The target is a SpoIIAA-like protein from Alteromonadaceae.

Target sequence: MATFYNKQHGEFSLIMNQDVVLTNAVGPWNLECIEQFGIDYATSVYSAKVSRWADIIMLQGESLLVPDAEKDLQVRIARAVETGLSHVAVVMCKSEVKTTAKLQMKRLYRNLPAELAFFETVQEAIDWITEHGYRCEASVIEAFFDDTP

Starting binder: QKRIIKNKPIEITPKMRKLALEHRDKVIKEQAPKVTDKVEVKIRINEVEENGKTKYRVTLYAKDKKDPNNIEILAESKVFTEKEVQ

A model of the two together, with the target as the first chain:
């Protein structure tokens, strides 16, 4: 008998907009949160039928990964990069732990061919993403990140 | 219509549980060859937001026992309104 079990710490909102996955993350995240994120992320990319895509990620508050979650997410990121994730924009304006979160994000993408960049605003992230040829709708992206978690 | 996935803990109502178990039973019957002793079958209910309204979806997935990163979605239900799950 399957159980309705959720030991998740952390929350997220996620949507795919054309070539771009948008994630609004509220941490800290444990391994259970990473599992749920992996399901939703993979489903959204698969349904979009894209071979090359980008992420815009907003880290809110104390959005950090516990050590086991960081290790697991690194494996999932490497798989996503192998499949077509090529640019990752991290928006820091709502982060309460910017320095620590930056270091953690850099560890997650170390030695991977995807480009990682950090921005203070959503508009800067949109500009960078569109400069690299990804399709997206700026108004949709701004509205998504303006929503309160 | 765009659906925003909102992943956070929710309270599982008796009707949500019933709908989720019915979805599981249908999917397992249709996909029996994929349900082996090498996987753990799990049920998830999550919120989605559509046109400013909260709705719900059931996901049935198989998680490899030896490689927890190896997950296969077996099926997703239709999206249920709040009224349908109360």

Every structure and outcome here comes from computation, with nothing measured at the bench.

## Design 1: position 7

When you change N to H at position 7 of the binder, predicted affinity falls sharply. In the starting binder, our baseline, this loop asparagine hydrogen-bonds to target Q8 and D40 and pairs backbones with target F12. With histidine, the binder cannot be placed reliably. Perhaps the ring is too bulky for a site that suits a small amide. We keep N7.

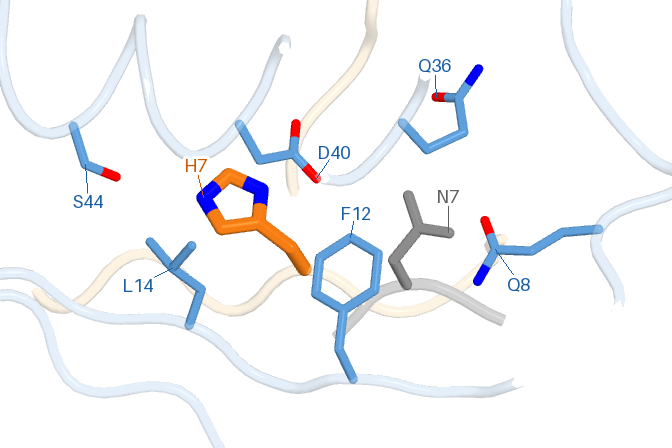
N to H at position 7, with the old side chain gray, the new one orange, and target residues including Q8, F12 and D40 blue. Dashes in these pictures mark polar contacts in a single prediction; the text counts only contacts that most of the models share.

## Design 2: position 4

It seems from the prediction that the variant with I to V at position 4 binds about as strongly as the baseline. Both side chains reach from the first strand to target F144, so the smaller branched hydrocarbon apparently suffices. The baseline retains I4.

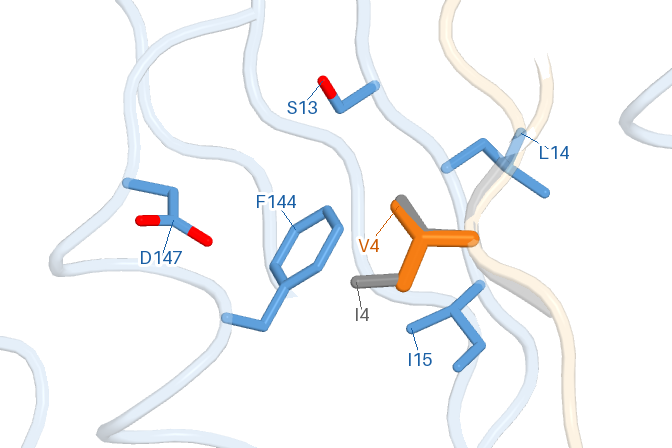
I to V at position 4, with target I15 and F144.

## Design 3: position 2

If K to N at position 2 is engineered into this binder, the target is expected to find it a much tighter partner. The loop lysine rests on target I15 and forms a salt bridge with E137. Asparagine stays against I15 and trades the bridge for a hydrogen bond to target N17.

Elsewhere, binder N7 gains contacts with target Q8, G10 and E11, while binder K8, L21 and Y61 lose contacts. Removing the long, charged side chain may let this end of the binder settle better. N2 joins the baseline.

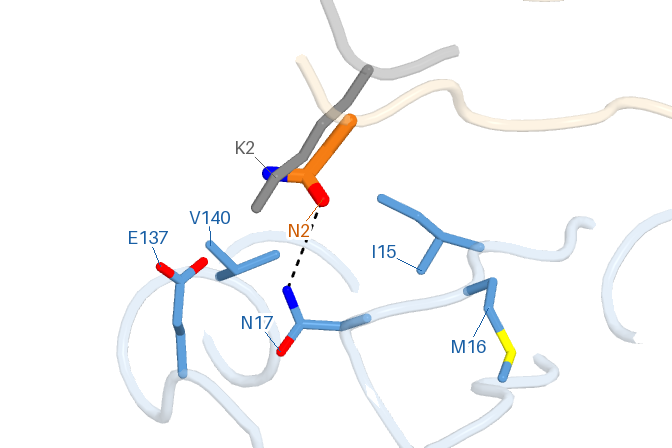
K to N at position 2, with target I15, N17 and E137.

## Design 4: position 7

The modeled complex suggests that N to F at position 7 greatly loosens binding relative to the baseline. Binder N7 now hydrogen-bonds to the backbone of target G10 and F12. A phenyl ring cannot offer such bonds, and no dependable arrangement emerges. As with histidine, size may also be a problem. N7 stays.

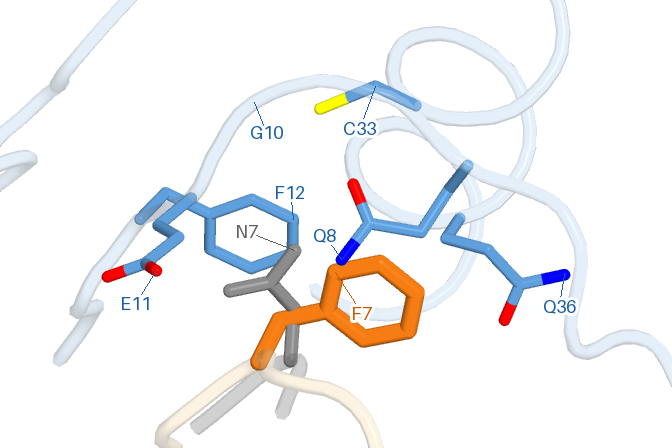
N to F at position 7, with target Q8, G10, E11 and F12.

## Design 5: position 69

When you put in N to T at position 69, computed affinity rises. The loop asparagine hydrogen-bonds to D72 and R79 on a target helix and lies against V75 and R76. Threonine preserves most of this but packs against D72 instead of bonding to it, and the backbone of binder P68 gains a hydrogen bond to target R76. A branched side chain that still carries a polar group may seat the loop more snugly. We carry T69 forward.

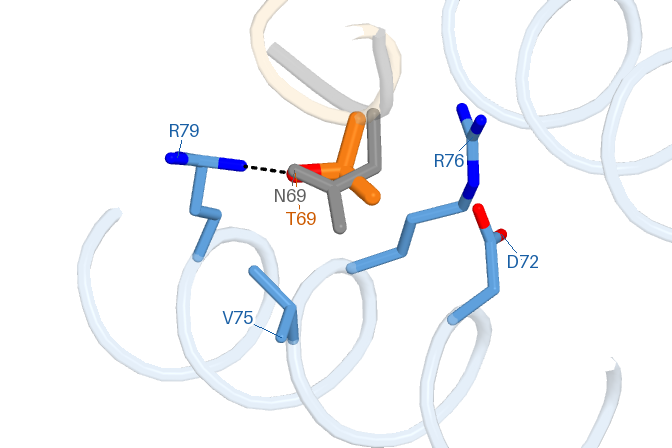
N to T at position 69, with target D72, V75, R76 and R79.

## Design 6: position 63

The variant with K to Y at position 63 seems, in the model, to bind far less strongly than the baseline. Neither residue holds a lasting target contact from this third-strand site, although K63 pairs with target E35 in the starting binder. Binder R57 and T59 lose target T43, and P68 loses target R76, while binder R44 gains a bond to target Q36. The damage therefore looks indirect, and we keep K63.

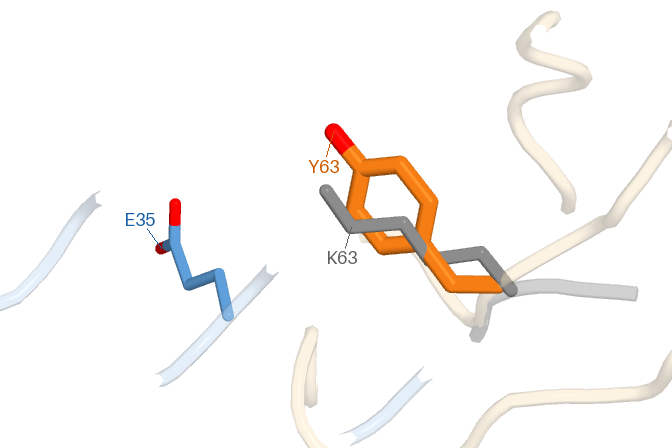
K to Y at position 63, with target E35.

## Design 7: position 74

Engineer in L to P at position 74, and the binder is predicted to become a much looser partner. The backbone of this loop leucine hydrogen-bonds to target Y46. With proline that bond disappears, the binder shifts, and its N7 loses bonds to target G10 and F12. Proline restricts the backbone and lacks an amide hydrogen, either of which could distort the loop. L74 remains.

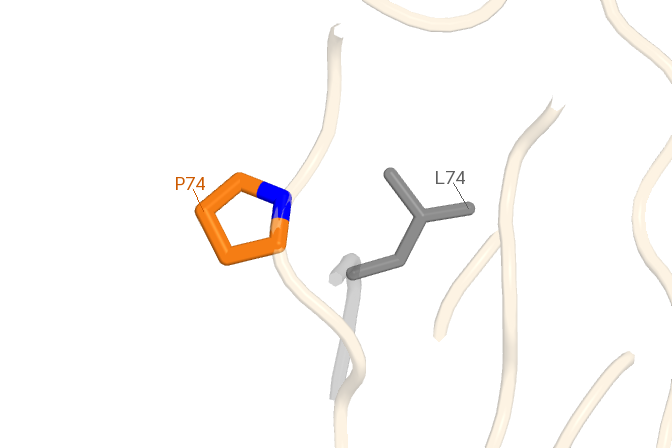
L to P at position 74, with the old binder overlaid on the new pose and no target residue near enough to draw.

## Design 8: position 80

The modeled complex suggests that F to Y at position 80 leaves binding essentially unchanged. Neither ring, on the fifth strand, consistently touches the target, so the added hydroxyl presumably has nothing to engage. We stay with F80.

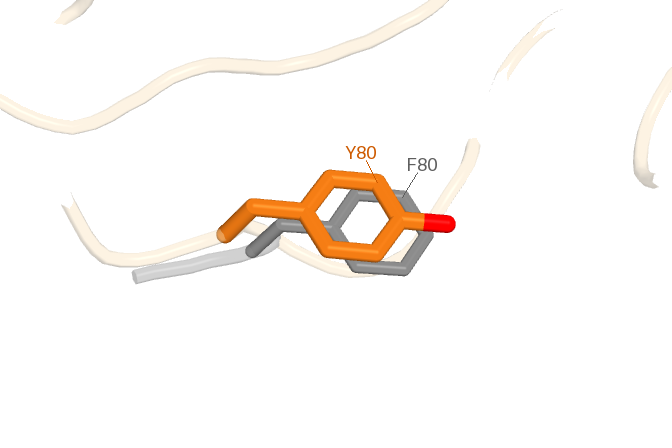
F to Y at position 80, with no target residue close enough to show.

## Design 9: positions 46 and 69

When you combine N to D at position 46 with T to N at position 69, predicted affinity drops steeply. In the baseline, N46 on the second strand hydrogen-bonds to target D40, and T69 sits against target D72, V75, R76 and R79. The variant gives no trustworthy complex.

One edit undoes an earlier gain, and the other would put a negative charge beside D40. Since earlier designs dock with N69, repulsion plausibly contributes, but D46 is never tested alone. We take neither edit.

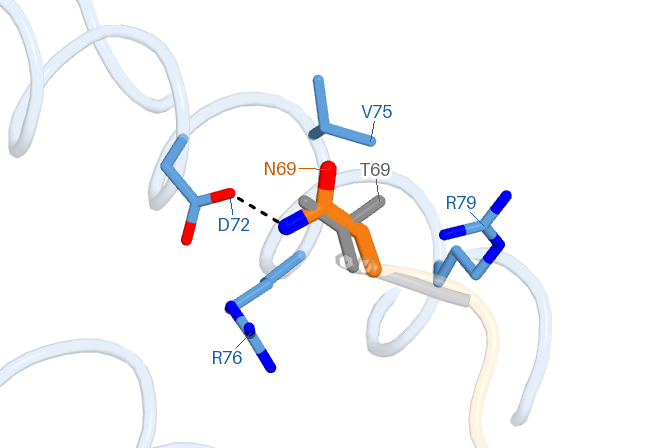
T to N at position 69, with target D72, V75, R76 and R79.

## Design 10: position 71

It seems that I to Q at position 71 gives weaker modeled binding than the baseline. This fourth-strand isoleucine leans on target I39. Glutamine still does, and adds hydrogen bonds to target Y5 and R76, but the binder moves and its N7 loses bonds to target G10 and F12. New polar contacts may not repay the cost of disturbing existing ones. I71 stays.

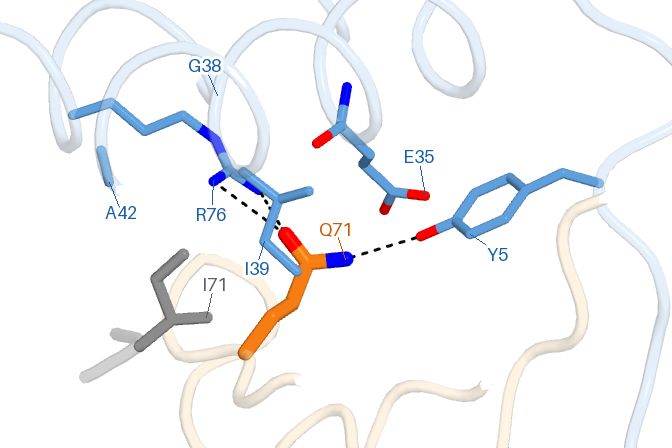
I to Q at position 71, with target Y5, I39 and R76.

## Design 11: positions 4 and 61

If we introduce I to R at position 4 and Y to H at position 61, the target is expected to find this a far looser partner. Arginine still touches target F144 and adds a salt bridge to D147. On the third strand, histidine keeps tyrosine's contact with target I39 and also reaches Y5. However, binder N7, R44 and R57 lose contacts with target G10, D40 and T43, respectively.

Both edits set more polar groups against hydrophobic residues, which may be costly, but we cannot separate their effects. Neither is kept.

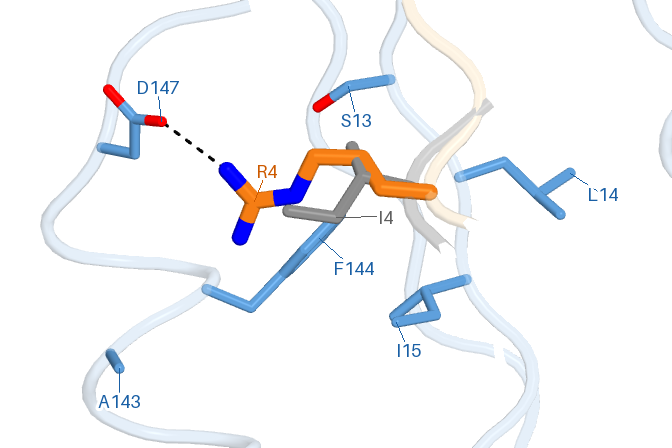
I to R at position 4, with target F144 and D147.

## Design 12: positions 57 and 77

The modeled complex suggests that R to M at position 57, together with S to P at position 77, tightens binding. On the third strand, methionine meets target T43 as arginine does, but without the charge. In the loop, proline also reaches T43, where serine has no stable contact. Binder E76 gains packing against target S47, although binder I5, T59 and L74 each give up an interaction.

A more nonpolar cover for T43 may explain the gain, but the credit belongs to the pair. Both enter the baseline.

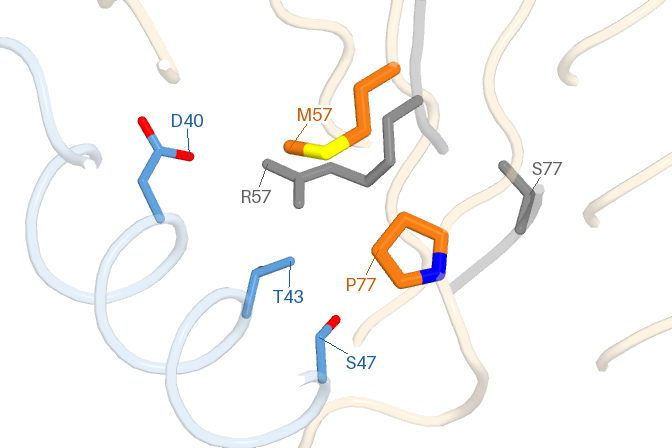
R to M at position 57 and S to P at position 77, with target D40, T43 and S47.

## Design 13: position 70

When you change N to Q at position 70, predicted affinity holds. Both amides lie against target R79 from the fourth strand, and the longer glutamine adds a hydrogen bond to it. Competition from water may leave that bond worth little. We keep N70.

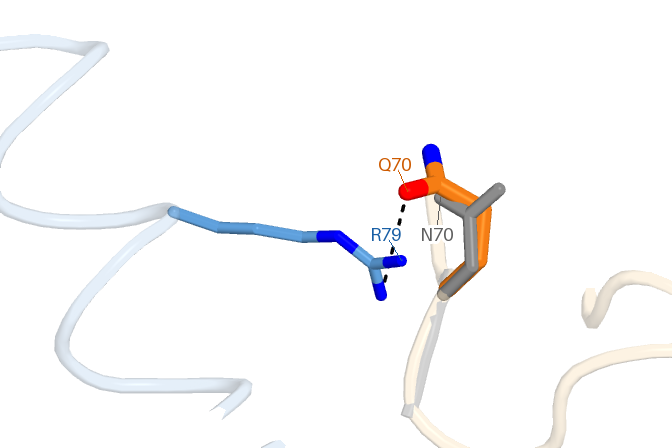
N to Q at position 70, with target R79.

## Design 14: position 22

The variant with E to S at position 22 appears, by computation, to bind about as strongly as the baseline. This site on the binder's first helix has no persistent target contact with either residue, which probably explains why its charge matters so little. E22 remains.

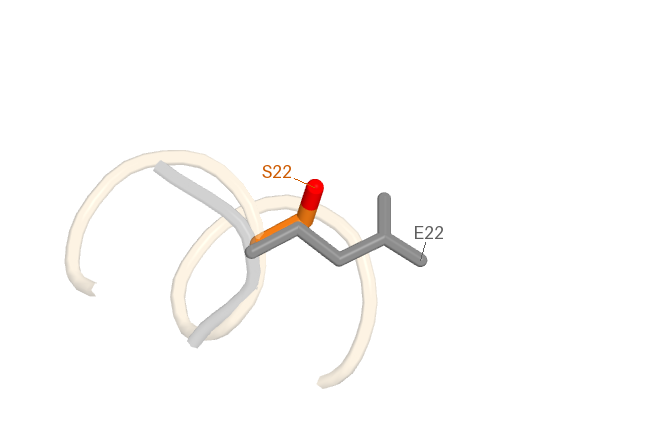
E to S at position 22, with no target residue within drawing distance.

## Design 15: positions 44 and 77

Build in R to A at position 44 and P to I at position 77, and the prediction is a much looser partner. From the second strand, R44 stretches across target Q36, I39 and D40 and forms a salt bridge with D40. Alanine merely grazes I39. Isoleucine preserves proline's contact with target T43, but binder E76 loses target S47, and binder P68 loses target R76.

The missing arginine, a reshaped loop, or both could be responsible. The baseline stands.

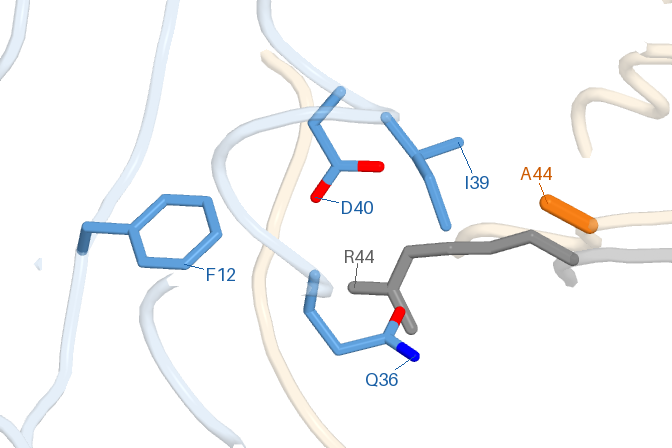
R to A at position 44, with target Q36, I39 and D40.

## Design 16: position 2

The modeled complex suggests that N to A at position 2 makes little difference to binding. In this baseline, N2 only rests against target I15, and alanine just brushes it. So the earlier gain here probably owes more to removing lysine than to any bond from asparagine. We retain N2.

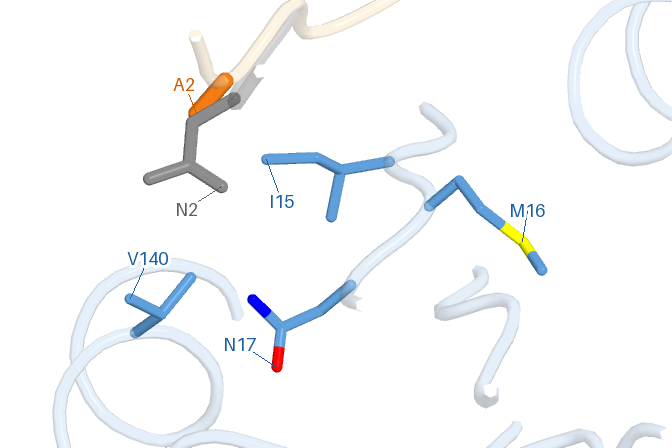
N to A at position 2, with target I15 and N17.

## Design 17: positions 8 and 67

When you make both K to R at position 8 and D to N at position 67, computed affinity stays about level. Both sit in loops. K8 has no regular partner, and arginine only skims target P149. Binder D67 forms a salt bridge with target R79, which asparagine hardly reaches, and binder N2 and P68 also lose contacts. The bridge looks dispensable, unless the edits offset each other. Neither is adopted.

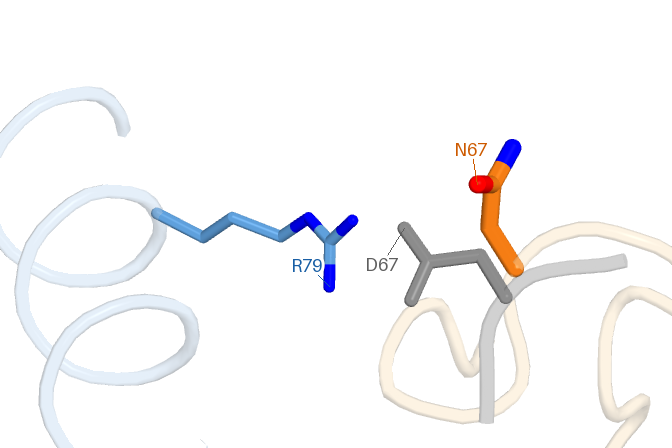
D to N at position 67, with target R79.

## What the predictions favor

The best binder overall is design 12, predicted to bind far more strongly than the start. It carries K to N at position 2, R to M at position 57, N to T at position 69 and S to P at position 77.

Its sequence: QNRIIKNKPIEITPKMRKLALEHRDKVIKEQAPKVTDKVEVKIRINEVEENGKTKYMVTLYAKDKKDPTNIEILAEPKVFTEKEVQ

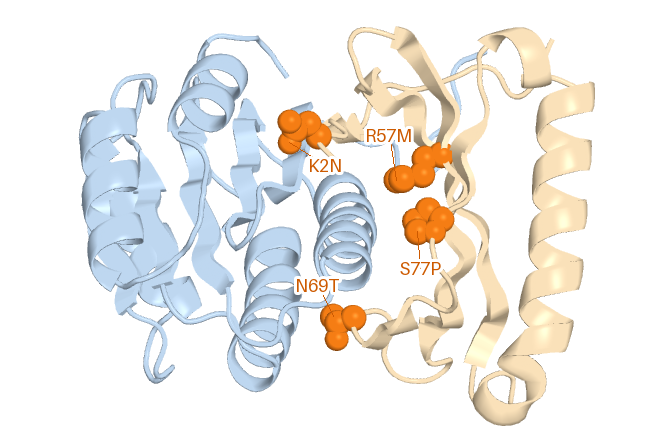
The whole final complex, with the target pale blue, the binder pale orange, and side chains that differ from the start as orange spheres.

Along the target's strand, the predictions favor backbone pairing of binder I5 and N7 with target L14 and F12. They prefer a small amide to either ring tried at position 7, a branched hydrocarbon at position 4, and a small neutral residue over lysine at position 2.

Over the target helix bearing I39 and T43, they favor a largely nonpolar surface from binder M57, Y61, I71, I73 and P77, with positive R44 and neutral N46 facing target D40. Several of these preferences rest on paired edits or contacts alone. Against the target helix from D72 to R79, they favor threonine at position 69.

They argue against tyrosine at position 63, glutamine at 71, proline at 74 and probably an acid at 46. Extra hydrogen bonds and salt bridges do not reliably improve predicted binding, so judge each edit by how the rest of the interface sits afterward.